The target is a DUF1080 domain-containing protein from Bacteroidales: MKKTIGIMTLALATTMVTYAQSFKETFDANSLEWTECAYESNSGTAIIDGGKMTIISKGENKGLGIALTALSGVATKVGANTFFETHCYAPLDVQKPFKIRTHVNIQKLASDRTTGLVFNYKDGGNFYCFNFNNEMVRFERHVDGAVVGVIQQGVIWKDKKKVDQEWELISDGQVLTFIVDGIQILKVRYMPLEYTGFGYYTFGKQELAVDDVEFIQL

The starting nanobody, numbered sequentially along its chain: EVQLLESGGGEVQPGGSLRLSCAASGFTFSDYDMSWYRQAPGKQREWVSTISSDGSPYYAESVKGRFTISRDNAKNTLYLQMSSLRAEDTAVYYCARHEGKGRYIGFNEEFLVWGQGTLVTVKP

Co-folded model of the target and the binder:
Amino acid sequence: MKKTIGIMTLALATTMVTYAQSFKETFDANSLEWTECAYESNSGTAIIDGGKMTIISKGENKGLGIALTALSGVATKVGANTFFETHCYAPLDVQKPFKIRTHVNIQKLASDRTTGLVFNYKDGGNFYCFNFNNEMVRFERHVDGAVVGVIQQGVIWKDKKKVDQEWELISDGQVLTFIVDGIQILKVRYMPLEYTGFGYYTFGKQELAVDDVEFIQL
Amino acid sequence: EVQLLESGGGEVQPGGSLRLSCAASGFTFSDYDMSWYRQAPGKQREWVSTISSDGSPYYAESVKGRFTISRDNAKNTLYLQMSSLRAEDTAVYYCARHEGKGRYIGFNEEFLVWGQGTLVTVKP
């Protein structure tokens, strides 16, 4: 019994270590218990069906929260509830190096809408994101509903409608790197990660289809 | 080894013209998006113009209508034709190569490969 259980436990632990080193959500089922609800009644929807998670946000047609930050003075519309907050808890030790890889389809890239990744997610006012529209890619740090840190660069997208992309987020303990289609698009100084909450950033009238996401402990 | 060598800088009067060249070697030039940047004394380096691998040009608002970017893939050379030059165009001009084969063009300067620069002086 104990020796047989020990062998089975070791084999399961080896399998779990291999599985924990790489876990892939395919959306054939809701394997990671992604949340499904609109943040507000008009925020949008997230639906897992047909091997995809489709996120439709219905926020205002302002792509980035900079103008709303200027108007509010304290919190941005982005940090206060303007993106759709569907999330999971990444099966990662976020204090060790990791990679997240995902395949998405973006309905449209335009100045009035953004898309990207949400990570280190505690709640709708406390998270990190990499996001972009047709002109800019940004890293944003959100604290208590306010954007307290922004790193940004210009970008030119050659295709802007129904765009298939591969996204990667790499944390190596020194740098957080956002990679699109195999090319580094933005890199920021590492900030300690505390939370495993992970999701997709959508702002404005945006549709994002997620085909899969893979969590890789390095 | 990737090398970018700018030339064609010099002194001009206001309203004058210059043509800058950037000779590229050590990579397949036709596969890469290419840019011009400039840095005026005491200022941050700023983007001037980009030409994609397919020949599509892009310009900063401050130079649109006055500058023309072009490339000659057979000669591995990037060009910037500057006209209607103004005193504020005085700067060191840098040729830059973007990363990868470019399904998009990113402007994070850390990812660019830089030339040594050529000085353009527009007299007051």

All structures and binding effects described here are computed, not measured.

What follows from E109S, E110Y and F111Y in the binder's CDR3, where the glutamates graze target Q153 and K187, respectively, and F111 lies against target Q184 through K187?

The variant ranks far worse than the starting design, which remains the incumbent, the best so far. No reliable complex is predicted, so the cause is unclear.

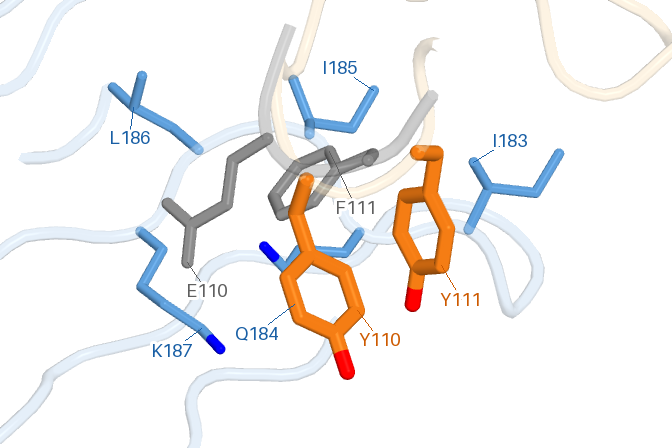
F111Y and E110Y beside target I183 through K187, with old side chains in gray, new ones in orange and target residues in blue. Dashes in these pictures mark polar contacts in a single prediction; the text counts only contacts that most of the models share.

Binder G106, also in CDR3, only brushes target G154. How does G106L fare?

It is expected to enhance affinity and becomes the incumbent. L106 packs against target V155 and I185, while binder N108 gains a backbone hydrogen bond to target Q153. Covering these nonpolar strand residues probably outweighs the packing lost at binder E99, N108 and F111.

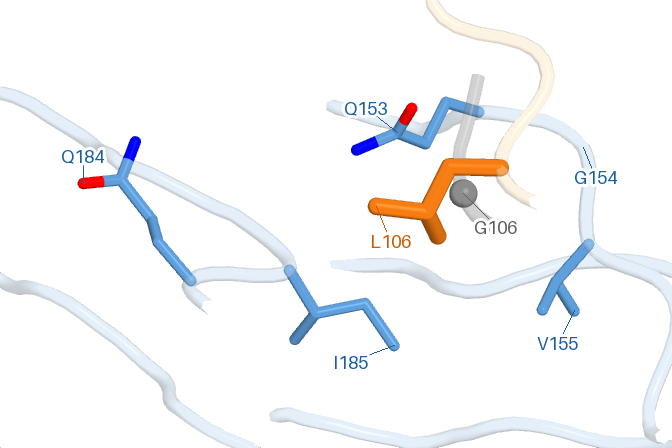
G106L with target Q153, G154, V155, Q184 and I185.

Binder Y104 nestles among target V155, W157, V180, I183 and I185, hydrogen-bonding to the backbone of V180 and I183. Binder I105 pairs backbones with target I156 and touches I156 and K158, while binder N108 bonds to target Q153. What do Y104F, I105F and N108F do together?

This variant ranks better, and all three edits carry forward. F104 gives up the hydrogen bonds and the target V155 contact, F105 loses target K158, and the backbone bonds at 105 and 108 persist. Binder E110 gains a hydrogen bond to target Q184 and a salt bridge to K187. Phenylalanine may suit the nonpolar pocket around position 104, but no edit can be credited separately.

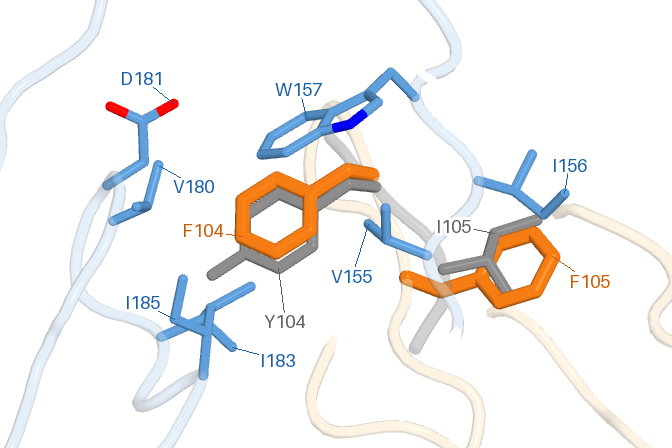
Y104F and I105F near target V155, I156, W157, V180 and I183.

How do G100D, F104Y and F105I compare, given that binder G100 has no lasting contact, F104 fills the pocket and F105 rests on target I156?

They are expected to reduce affinity greatly, and the incumbent stays. The binder cannot be placed with confidence. Since Y104 and I105 both fitted in earlier designs, the contacts offer no simple explanation.

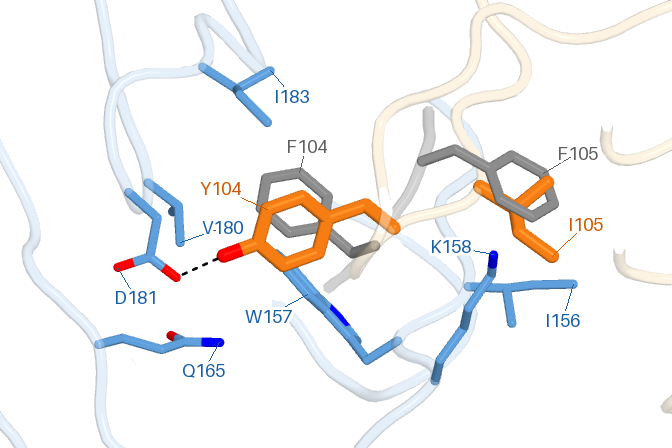
F104Y and F105I near target I156, W157, K158, V180 and I183.

Binder F105 and F107 both touch target I156, F107 also pairs with target G154, and binder E110 bonds to target Q184 and K187. What comes of F105I, F107I and E110T?

The combination ranks better and takes over as incumbent. I105 leans on target K158, I107 keeps the contacts of F107, and T50 in the binder's CDR2 now reaches target I156. T110 has no steady partner, suggesting that the glutamate's bonds are dispensable. The isoleucines may favor the extended shape needed for backbone pairing.

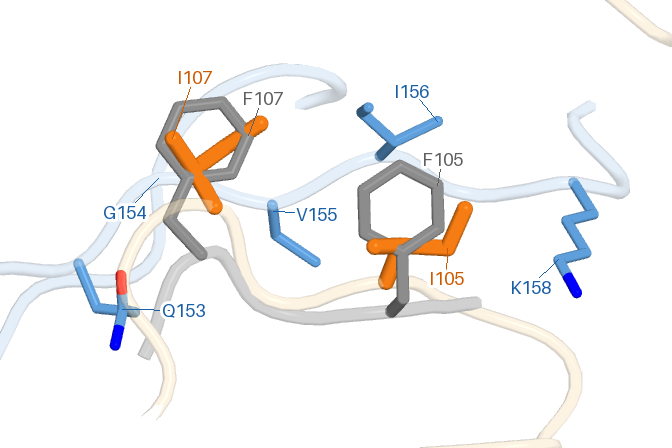
F107I and F105I along target Q153 through I156 and K158.

What happens with G100D alone, at a CDR3 glycine that makes no steady contact?

The edit is expected to enhance affinity and is kept. D100 settles against target I183, and replacing a flexible glycine may also steady the loop. Its earlier appearance in a poorly ranked variant suggests that the surrounding sequence matters.

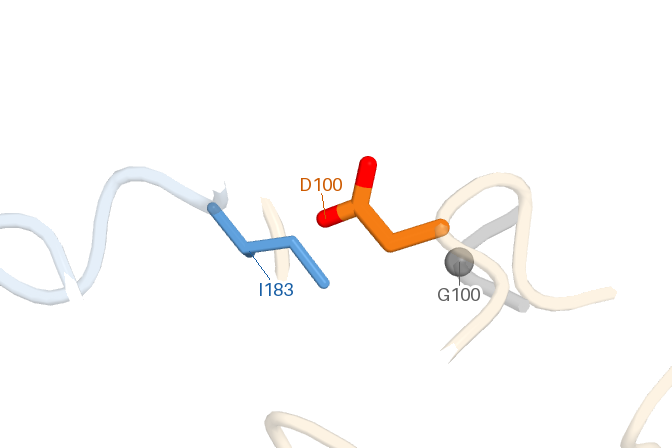
G100D beside target I183.

Binder G102 and R103 now both hydrogen-bond through their backbones to target K158, and F104 touches the whole pocket, V155 included. Where do G102E, R103D and F104Y lead?

The variant ranks far worse and is set aside. E102 merely skims target K158, and D103 keeps its backbone bond but sits near the likewise negative target D181. Y104 bonds to the backbone of target I183 but loses V180, while binder D100 loses its packing. Charge repulsion and the loss of glycine's flexibility are plausible causes, though neither is isolated.

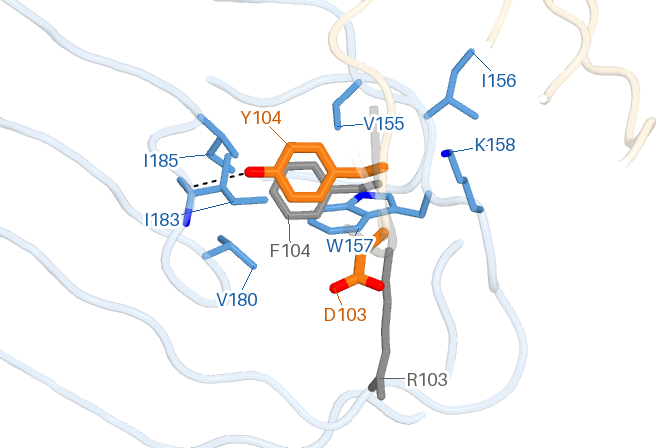
F104Y and R103D near target W157, K158, V180, I183 and I185.

Binder I107 pairs backbones with target G154 and lies against G154 and I156. What is the effect of I107L?

It ranks about the same, so the incumbent keeps I107. Leucine makes the same contacts, and a new salt bridge from binder R103 to target D159 brings no evident advantage. This position apparently accepts either branching pattern.

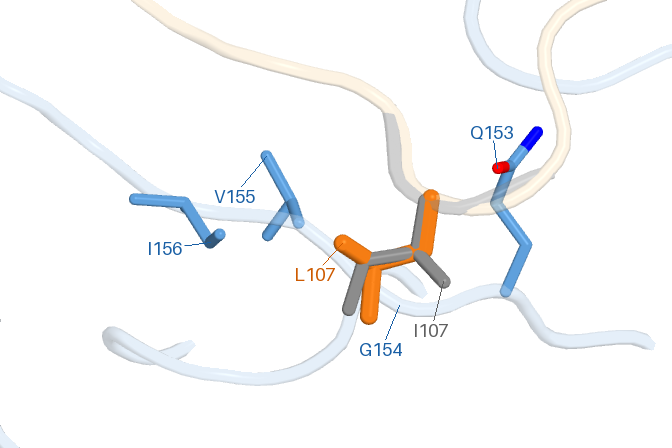
I107L along target Q153 through I156.

How does F104D rank, replacing the ring that sits among target V155, W157, V180, I183 and I185?

It ranks far worse and is dropped. No dependable binding arrangement emerges. Aspartate probably leaves the pocket underfilled and puts a charge where shedding water is costly.

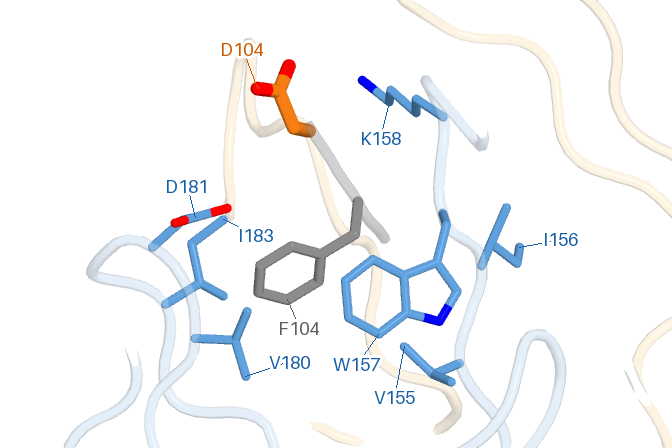
F104D near target V155, W157, V180, D181 and I183.

What about F104W, at the same pocket-filling phenylalanine?

This edit is expected to reduce affinity, so F104 stays. Tryptophan reaches target F132 but loses I183. Binder L106 also loses target V155, although binder I105 gains target I156. The larger ring seems to fit only by disturbing nearby packing.

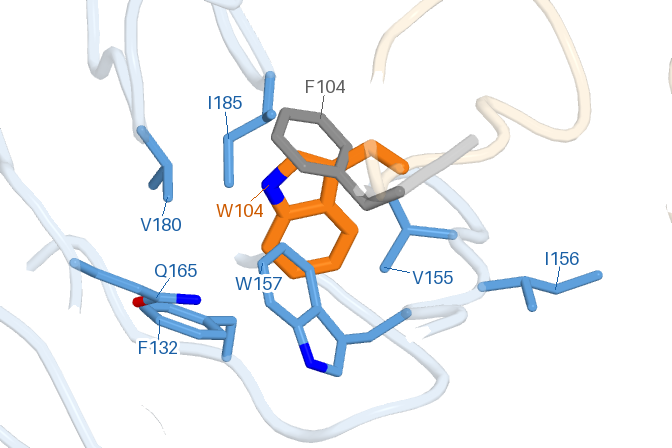
F104W among target F132, V155, W157, V180 and I185.

Binder T50 touches target I156, binder I105 pairs with I156 and leans on target K158, and the backbone of binder F108 bonds to target Q153. What results from T50G, I105V and F108Y?

Together they are expected to reduce affinity sharply, leaving the incumbent in place. The modelled placement is too uncertain to show contacts. Shortening the side chains at 50 and 105 could remove packing around target I156 and K158, but F108Y may contribute too.

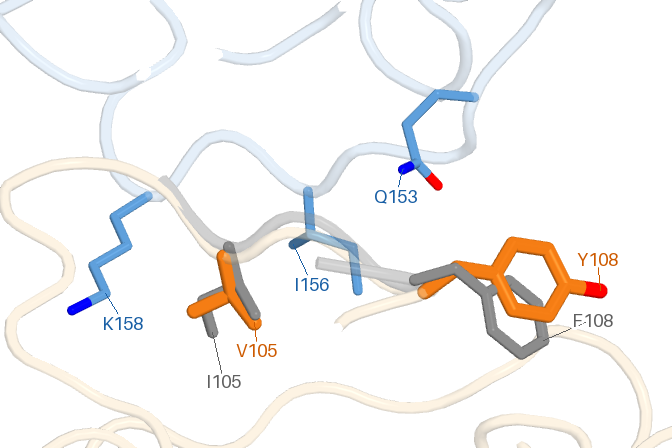
I105V and F108Y with target Q153, I156 and K158.

How do R103K, F104Y and L106F fare, when binder R103 pairs backbones with target K158, F104 occupies the pocket and L106 covers target Q153, V155 and I185?

They rank far worse and are not kept. No trustworthy complex is predicted. Enlarging both 104 and 106 might crowd the surface they share, although the loss of arginine cannot be ruled out as a cause.

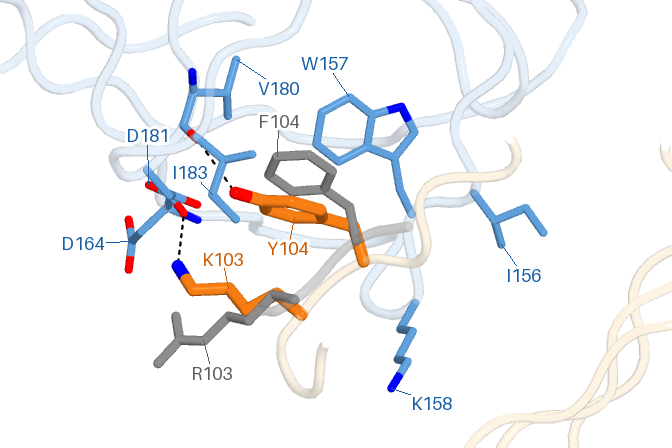
F104Y and R103K near target W157, K158, D164, V180 and D181.

What does I105L do to the binder residue that pairs with target I156 and rests against K158?

It is expected to reduce affinity greatly, and I105 remains. Leucine preserves both interactions, while binder D100 loses target I183. The contacts hardly explain so large an effect, but isoleucine's branch next to the backbone may help hold the loop extended.

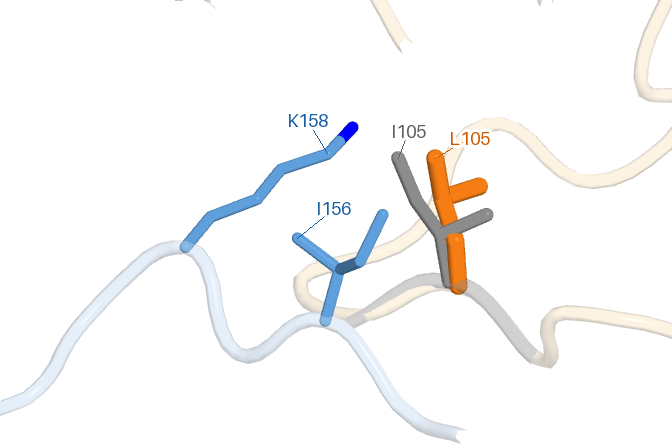
I105L beside target I156 and K158.

Starting from the same contacts with target I156 and K158, how does I105F compare?

The variant ranks worse, so the incumbent holds. F105 retains the backbone bond but packs against target I156 instead of K158, and binder T50 loses its contact with I156. The ring may displace T50, and its earlier inclusion in a better variant may have owed more to the accompanying edits.

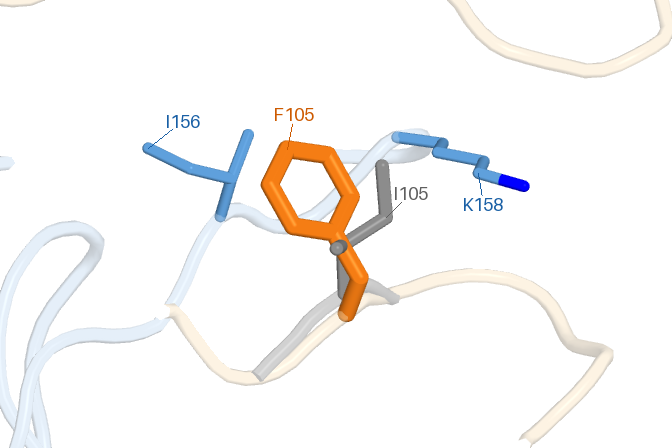
I105F beside target I156 and K158.

Binder D100 touches target I183, binder R103 pairs with target K158, and binder L106 covers target Q153, V155 and I185. What follows from D100Y, R103P and L106G?

This variant ranks far worse and is not adopted. Its position on the target is unresolved. Proline restricts the backbone and lacks an amide hydrogen, while glycine removes leucine's packing surface. Either could be responsible, as could the bulk of Y100.

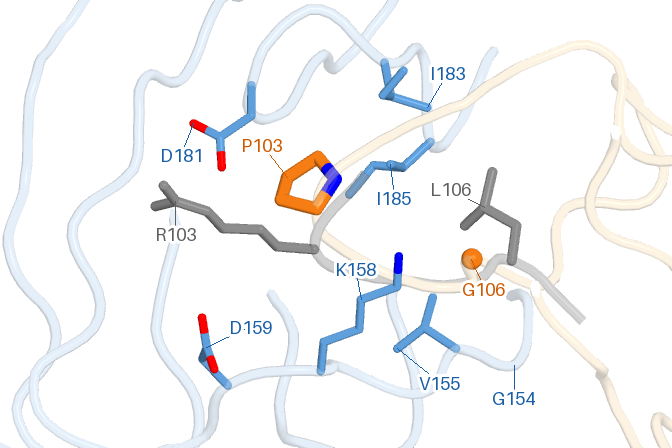
R103P and L106G near target G154, V155, K158, D159 and I185.

The best design overall ranks far better than the start and carries G100D, Y104F, G106L, F107I, N108F and E110T: EVQLLESGGGEVQPGGSLRLSCAASGFTFSDYDMSWYRQAPGKQREWVSTISSDGSPYYAESVKGRFTISRDNAKNTLYLQMSSLRAEDTAVYYCARHEDKGRFILIFETFLVWGQGTLVTVKP

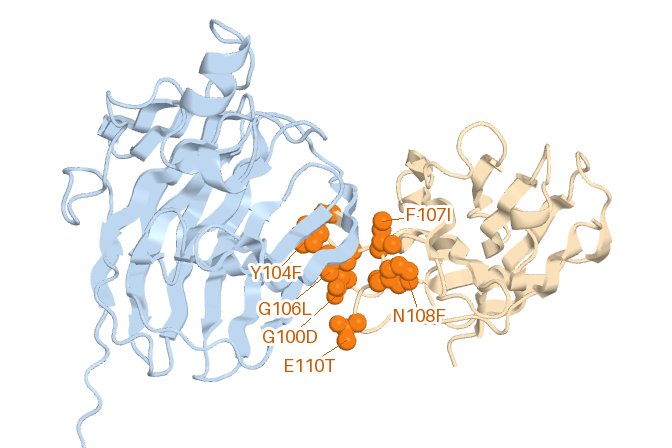
The whole final complex, with the target in pale blue, the binder in pale orange and side chains that differ from the start as orange spheres.

The predictions favor a CDR3 that runs along the target's strand and adjoining loop, with backbone hydrogen bonds from binder 102 and 103 to target K158, 105 to I156, 107 to G154 and 108 to Q153. Phenylalanine is the preferred anchor at binder 104, in the pocket of target V155, W157, V180, I183 and I185. Around it, the favored binder residues are isoleucine at 105, leucine at 106, isoleucine or leucine at 107, and aspartate over glycine at 100. Outside CDR3, binder W47, T50 and Y58 gather around target I156, and binder D33 forms a salt bridge with target K158.

The predictions disfavor aspartate or tryptophan at 104 and leucine or phenylalanine at 105. With less certainty, because the edits came in groups, they also argue against returning to tyrosine at 104, placing acidic residues at 102 and 103, or putting proline into the stretch that pairs with the target's backbone.